# Designing a minibinder against Telmatospirillum RNA pyrophosphohydrolase

The target is RNA pyrophosphohydrolase from Telmatospirillum.

Target sequence: MHGPTGYRSGIGIVLMNRQGRVFVGHRKDGRDPPWQMPQGGMQPGEPPEQAALRELKEELGTDRAVVIATCPHWLRYDYPKAASTKRALLFRGQRHKWFLMRFTGNDGDIVVETEHPEFSSWRWMAPDEVVANVISFKRDVYRVVMQQFAPFLGHMQDNRQAAPISPVLITPSRQHDLRG

Starting binder sequence: MKKEKKTYTVRILRYSDDIVLLIGEKGSDELRIFTFKVESSNKDKPINITINVRAESYEEALKIAEEIVKKLL

Modelled complex:
């Protein structure tokens, strides 16, 4: 009969700061774990890099980043069959084009309280912590993405087993200071 | 009757205890991801290879790739 047969096309962003840590936002929708790298859908006919830059501005309130690299292939995965989200009723899964960006601004330039906020808060996270801190059905794609960009992310030791736990970097001057 | 076998590109990567398979039809700009855990005594041995697999479907290509990985361990 009708399972959904299509895939939601989108982009994802690995946004890296000068310390080699990556941006994650705390989702507002109650997902557990709640952390996610920026991602969003594409408009019809929109080139993927243009969509990534637009999504960065819409979700993080800043355009102070440069694209360093992109994964050469779209990465596709199915939603779990047990998923009950509205998205799983419309789509069989997602396909994303991923971009590595270097952040060129200051933490104060990041504002997640935008017109249509996706995130309630944000932080810089060590690359080796990101996979464990995203909802389980995205972990495989996040694992691939972090490995593809490992040469740019500094001290990832991908030829060995688990690395020591990296400390969480939190800057007191971020969005917890209200701006409106 | 349906077409013959297709050629699938399979990239086999190892991340600690996980094997990640990236599988797509040859020439496609899209890869599907499948991950499974391995219980090998040599967890530090890197695996990073690309092979072509002749199969009638993604599911068959995946099964063939899993069998190949078992021989690599």
């Amino acid at each position: 009969m009708h399972g959904p047969t299509g895939y939601r096309s989108g982009i994802g962003i690995v946004l890296m700061n000068r310390q080699g840590r990556v941006f994650v936002g705390h989702r507002k929708d109650g997902r557990d774990p709640p952390w996610q790298m920026p991602q969003g859908g594409m408009q019809p006919g929109e080139p993927p890099e243009q969509a990534a830059l637009r999504e960065l501005k819409e979700e993080l309130g800043t355009d102070r980043a440069v694209v360093i690299a992109t994964c050469p292939h779209w990465l596709r995965y199915d939603y779990p069959k047990a998923a009950s989200t509205k998205r799983a009723l419309l789509f069989r899964g997602q396909r994303h084009k991923w971009f590595l960006m270097r952040f060129t601004g200051n933490d104060g330039d990041i504002v997640v309280e935008t017109e249509h906020p996706e995130f309630s808060s944000w932080r810089w996270m060590a690359p080796d912590e990101v996979v464990a801190n995203v909802i389980s059905f995205k972990r495989d794609v996040y694992r691939v993405v972090m490995q593809q960009f490992a040469p740019f992310l500094g001290h990832m030791q991908d030829n060995r087993q688990a690395a020591p736990i990296s400390p969480v970097l939190i800057t007191p001057s971020r969005q917890h200071d209200l701006r409106g | 009757m349906k077409k013959e076998k297709k050629t699938y590109t399979v990239r086999i990567l190892r991340y600690s205890d996980d094997i990640v398979l990236l599988i797509g039809e040859k020439g496609s700009d899209e890869l599907r991801i499948f991950t499974f855990k391995v219980e090998s005594s040599n967890k530090d041995k890197p695996i990073n290879i690309t092979i072509n697999v002749r199969a009638e479907s993604y599911e068959e290509a995946l099964k063939i790739a899993e069998e190949i990985v078992k021989k690599l361990l």

Nothing here was measured: every structure and every effect on binding is a model's prediction.

## The third strand and the loop before it

The first variant makes the replacement T35Y in the starting design, our initial reference. The binder's Thr35, on its third strand, lies against the target's Asp140 and forms a hydrogen bond with it. The replacement is predicted to be deleterious, and the model can no longer place the binder reliably. A plausible reading is that a short hydroxyl side chain fits beside Asp140, whereas tyrosine carries its hydroxyl at the far end of a bulky ring.

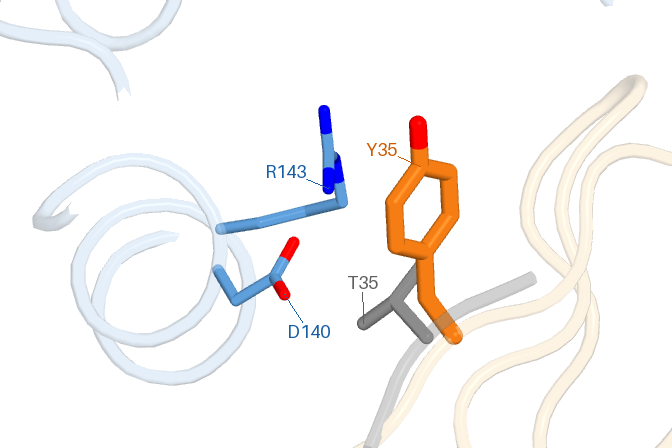
T35Y laid onto the reference pose near the target's Asp140 and Arg143, with the old side chain gray, the new one orange and target residues blue. Only one of the repeated predictions is pictured each time, with dashes for its possible hydrogen bonds; the text goes by what most predictions agree on, which may be fewer bonds.

The next variant is S28P + I33L. The binder's Ser28, in a loop, only grazes the target's His73, while Ile33 rests on a hydrophobic patch formed by the target's Leu75, Val141 and Val144. Predicted affinity decreases sharply, and again no dependable pose emerges. Proline may constrain the loop, or leucine may fit the patch poorly because it branches farther from the backbone than isoleucine. The two effects cannot be separated here.

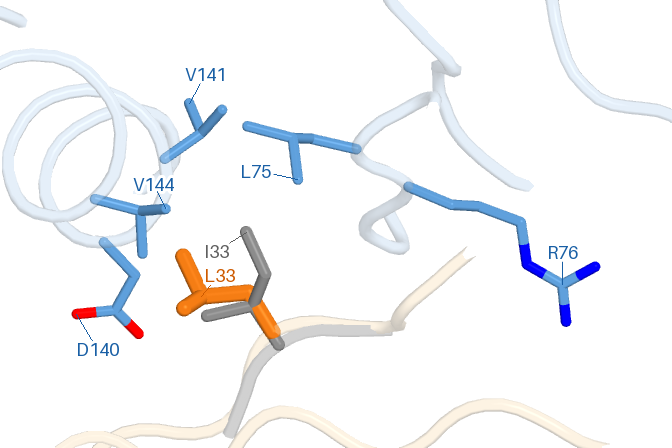
I33L laid onto the reference pose among the target's Leu75, Arg76, Asp140, Val141 and Val144.

L31I alters a binder residue whose side chain meets the target's His73 and whose backbone hydrogen-bonds to that of Trp74 and Arg76, pairing a strand from each protein. This replacement is predicted to be neutral, so the reference stands. Although the pose shifts, Ile31 keeps all these contacts and also reaches the target's Ile170. Preserved strand pairing and similar hydrophobicity probably account for the tolerance.

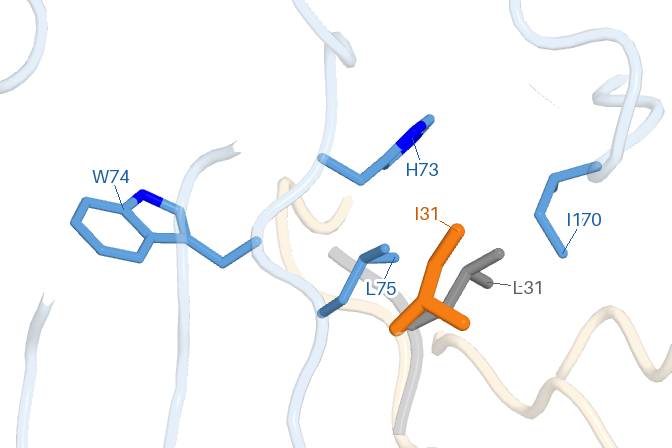
L31I beside the target's His73, Trp74, Leu75 and Ile170, with the old binder laid onto the new pose.

## The fourth strand and the helix

In N52T + I68A, the binder's Asn52 belongs to the fourth strand and Ile68 to the helix, and neither is in sustained contact with the target. The variant is superior by the score and becomes the reference. The pose shifts, but neither new residue engages the target, so their contacts do not explain the gain. Threonine favors strands and alanine favors helices, which might help the binder's own fold.

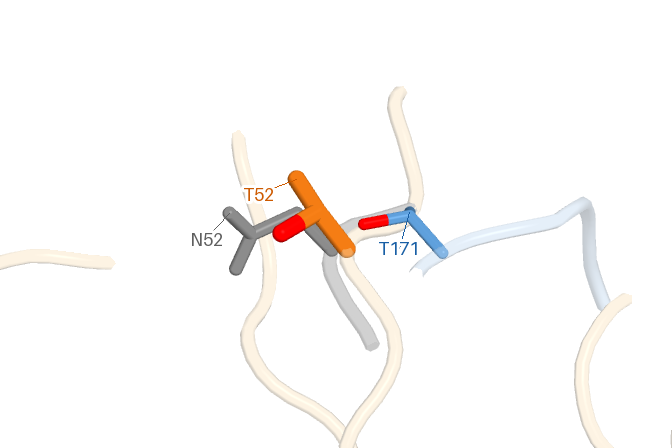
N52T and the target's Thr171, with the old binder laid onto the new pose.

I49T replaces another fourth-strand residue of the binder, one that just brushes the target's Leu169. Predicted affinity is essentially unchanged, and the replacement is not retained. The pose moves and Thr49 makes no lasting target contact, suggesting that the original touch contributed little.

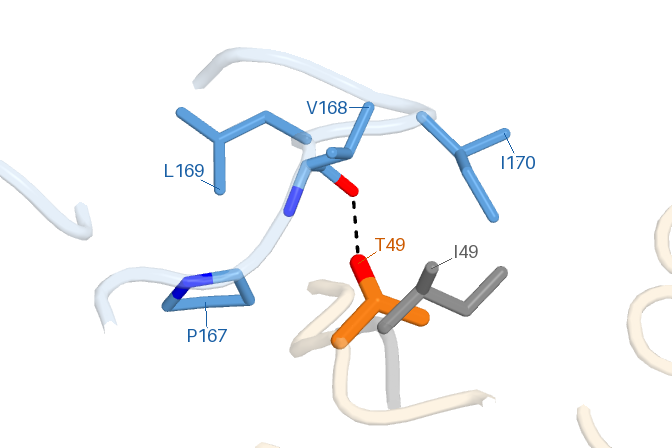
I49T near the target's Pro167, Val168, Leu169 and Ile170.

## Around the target's Arg76 and Val144

R32S acts on the third strand, where the binder's Arg32 presses against the target's Arg76, bringing two positive charges close together. The variant is predicted to bind more tightly and is the new reference. Ser32 still touches Arg76 and now hydrogen-bonds to it, so a likely repulsion has given way to a favorable polar contact.

The pose adjusts as well. The binder's Ile33 gains contact with the target's Asp140 and Val144, and its Glu59 forms a salt bridge with the target's Arg92, while its Glu30 stops packing against Trp74 and Arg76. Even a single replacement can therefore act through contacts well beyond its own position.

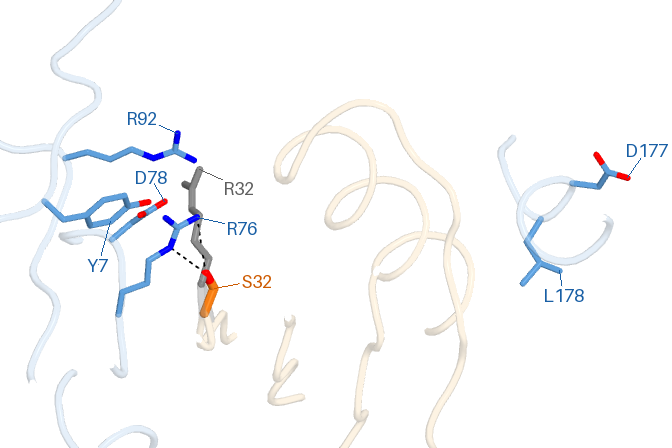
R32S with the target's Arg76 and nearby Tyr7, Asp78 and Arg92.

T7I + L22D changes the binder's first and second strands. Thr7 has no regular partner on the target, whereas Leu22 lies against the target's Val144 and Ile165. The pair is predicted to be strongly deleterious, and the binder's placement becomes uncertain. L22D is the likelier cause, since it would put a charge against hydrophobic side chains that cannot compensate for the loss of its surrounding water. A contribution from T7I cannot be excluded.

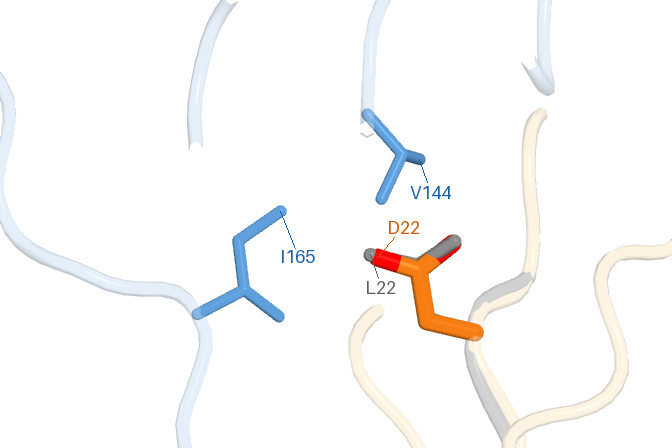
L22D laid onto the reference pose beside the target's Val144 and Ile165.

In the reference for D29Y + S32Q, the binder's Asp29 makes a backbone hydrogen bond with the target's Trp74, and Ser32 contacts and hydrogen-bonds to Arg76. This variant is inferior by the score. Tyr29 preserves the backbone bond, and Gln32 hydrogen-bonds to the target's Tyr7, Arg76 and Asp78. In the shifted pose, the binder's Glu30 regains contact with Trp74, but Ile33 loses contact with Asp140. Either larger side chain may disturb the fit; in any case, added hydrogen bonds do not guarantee a higher predicted affinity.

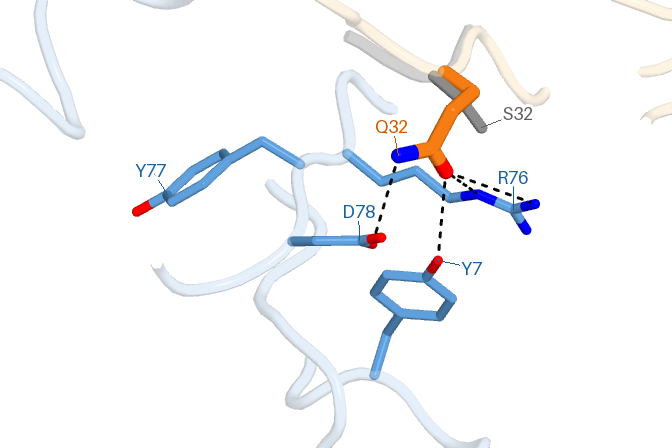
S32Q beside the target's Tyr7, Arg76, Tyr77 and Asp78.

## Around the target's Arg143 and Arg92

Y15F + E60N removes the hydroxyl from the binder's Tyr15, which leans on the target's Arg143, and the charge from Glu60, a helix residue with no steady target contact. The combination is predicted to be neutral and is set aside. Phe15 touches both Arg143 and Gln147, suggesting that the ring matters more than the hydroxyl, while Asn60 remains unengaged.

As the pose shifts, the binder's Glu30 meets Trp74, its Asp18 moves away from the like charge of Asp140, and its Glu59 loses the salt bridge to Arg92. These gains and losses may cancel.

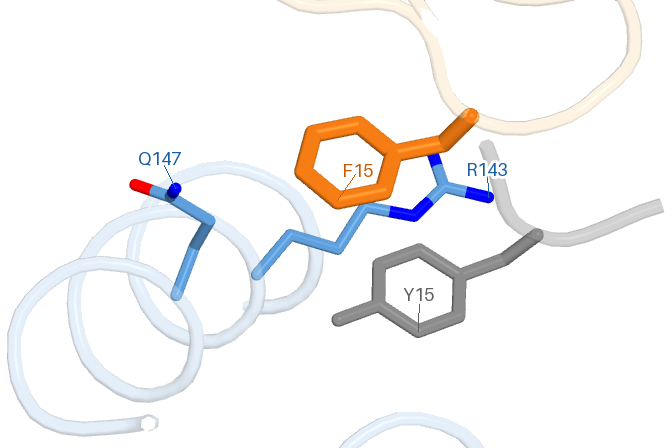
Y15F next to the target's Arg143 and Gln147.

T7I + E59Y combines a replacement at the binder's noncontacting Thr7 with one at Glu59, the salt-bridge partner of the target's Arg92. The variant is predicted to bind more weakly. Neither Ile7 nor Tyr59 holds a target contact. In the altered pose, the binder's Arg11 gains hydrogen bonds to the backbone of Pro164 and Ile165, and Asp18 again moves away from Asp140.

Losing the salt bridge may contribute to the decline, but the preceding variant lost it with no net penalty. T7I also remains a suspect, as both variants containing it fare poorly.

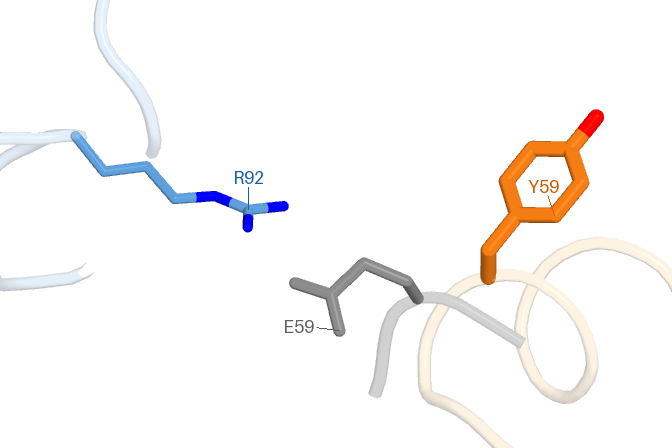
E59Y and the target's Arg92.

## His73 and the target's helical face

G24H adds a side chain to the binder's second strand, where Gly24 makes no persistent contact with the target. Predicted affinity increases, and this variant takes over as the reference. His24 lies against the target's His73 and hydrogen-bonds to it, and with a shift in pose the binder's Asp29 comes to rest against Trp74. The imidazole ring probably helps by offering both contact surface and a polar partner where glycine offered neither.

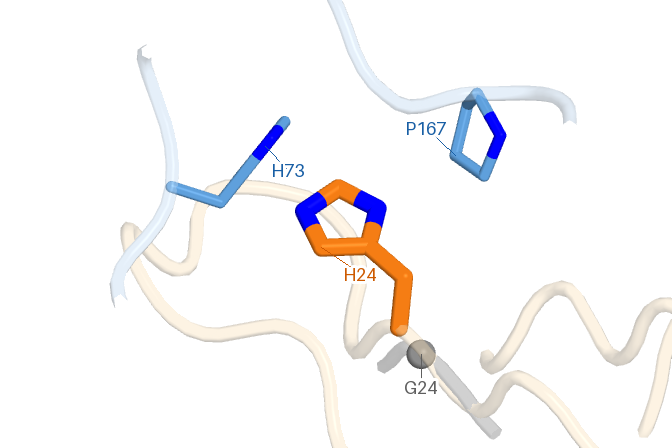
G24H near the target's His73 and Pro167.

Next comes I33V + I49T. The binder's Ile33 now touches the target's Val141 and Val144 and makes a backbone hydrogen bond with Arg76, while Ile49 has no stable contact. By the score, the variant is inferior to the reference. The pose shifts, and Val33 keeps the backbone bond and meets Asp140 and Val141, but no longer reaches Val144. Thr49 stays out of contact. Because I49T alone was neutral in an earlier reference, the shorter side chain at position 33 is the more probable cause.

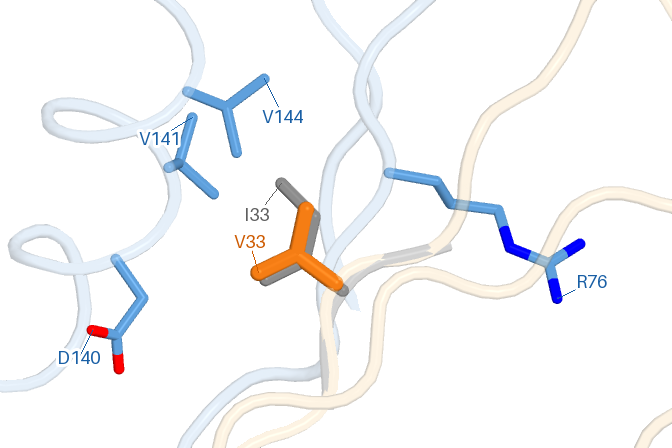
I33V among the target's Arg76, Asp140, Val141 and Val144, with the old binder laid onto the new pose.

T35S + E59D shortens two binder side chains: Thr35, which touches and hydrogen-bonds to the target's Asp140, and Glu59, which pairs with Arg92. Together they are predicted to be beneficial, and both pass into the reference. Ser35 keeps the hydrogen bond without the packing contact, and Asp59 keeps the salt bridge. The contacts reveal no obvious source for the gain. Smaller side chains may make the same polar interactions with less crowding or less loss of mobility, but neither replacement can be credited alone.

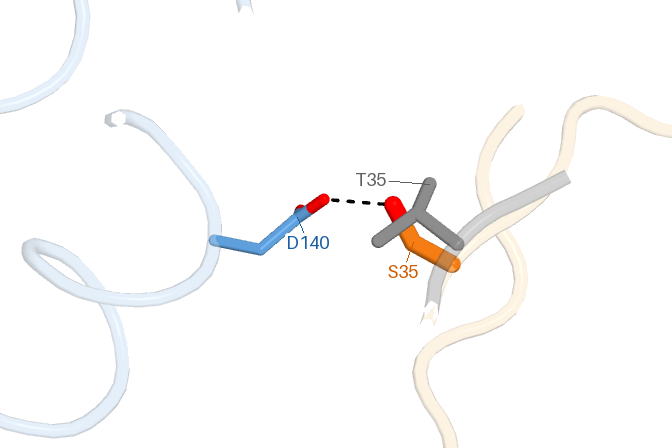
T35S beside the target's Asp140.

## The surroundings of binder position 31

D18T + L31I involves the binder's Asp18, which has no steady target partner in this reference, and Leu31. The leucine now contacts the target's His73, Leu75 and Leu169, besides pairing through its backbone with Trp74 and Arg76. The variant is level with the reference by the score and is not adopted. Thr18 only skims Asp140 and Arg143, while Ile31 loses Leu169 but keeps the rest. As before, isoleucine appears to be an adequate substitute.

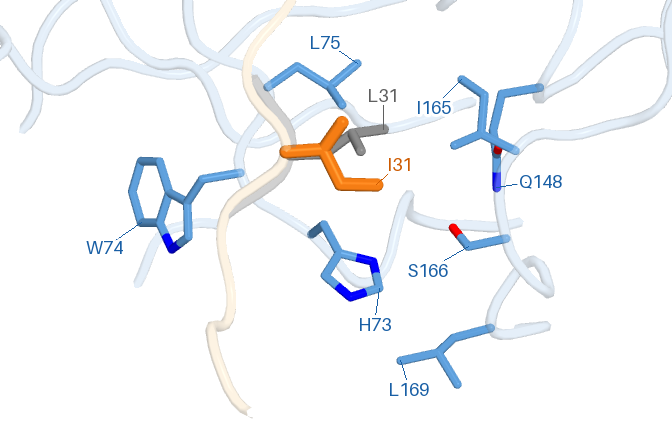
L31I surrounded by the target's His73, Trp74, Leu75, Ile165 and Leu169.

L31E puts an acidic side chain in place of the same binder leucine, against the target's His73, Leu75 and Leu169. Predicted affinity decreases, and Leu31 stays. Glu31 retains the backbone bonds and the His73 contact but loses both target leucines. Elsewhere, the binder's Asp18 gains a salt bridge with Arg143 and His24 gains packing against His73, apparently without making up the difference. Taken together, the variants at position 31 suggest that it needs a hydrophobic side chain as well as strand pairing.

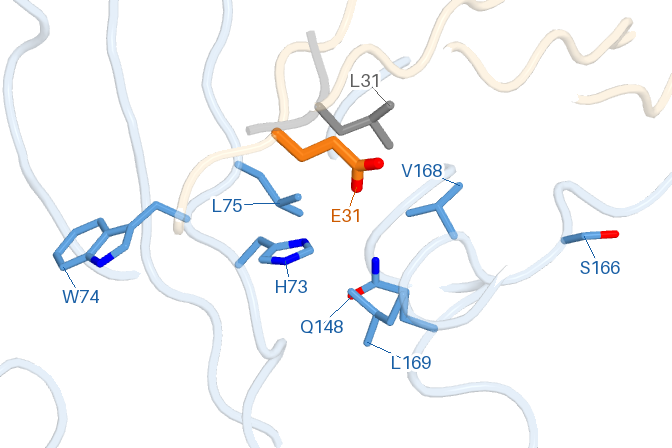
L31E near the target's His73, Trp74, Leu75 and Leu169.

## What the target asks of a binder

The best design carries G24H + R32S + T35S + N52T + E59D + I68A. It is far superior to the starting design by the score, and its interface is predicted with confidence.

Final binder sequence: MKKEKKTYTVRILRYSDDIVLLIHEKGSDELSIFSFKVESSNKDKPINITITVRAESYDEALKIAEEAVKKLL

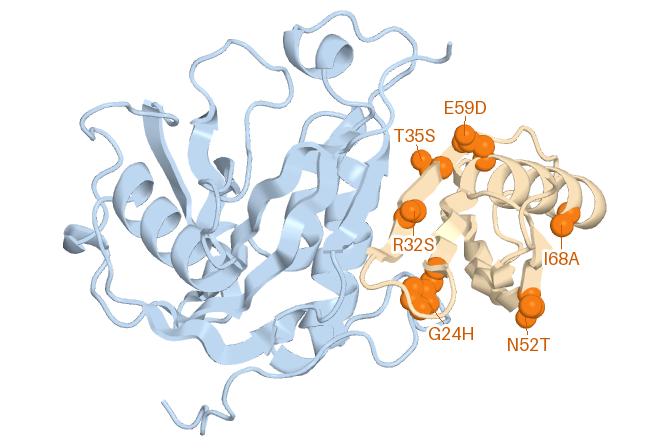
The final complex, with the target pale blue, the binder pale orange and the side chains that differ from the start shown as orange spheres.

The predictions favor an interface built on strand pairing, with the backbone of binder residues 29, 31 and 33 bonded to the target's Trp74 and Arg76. Hydrophobic side chains support it: leucine or isoleucine at 31 against His73 and Leu75, isoleucine at 33 against Val141 and Val144, and leucine at 22 against Val144. An aromatic ring at 15 rests against Arg143.

Around this core, the predictions favor histidine at binder position 24 facing His73, and small hydroxyl side chains at 32 and 35 facing Arg76 and Asp140. Acidic residues complement the target's arginines, with Glu30 opposite Arg76 and Arg95, and Asp59 opposite Arg92, although Glu30 was never varied.

The features to avoid, by these predictions, are a positive charge at 32, a bulky ring at 35 and an acidic side chain at 31. Paired replacements also argue, less conclusively, against a charge at 22 and against exchanging Ile33 even for its close relatives.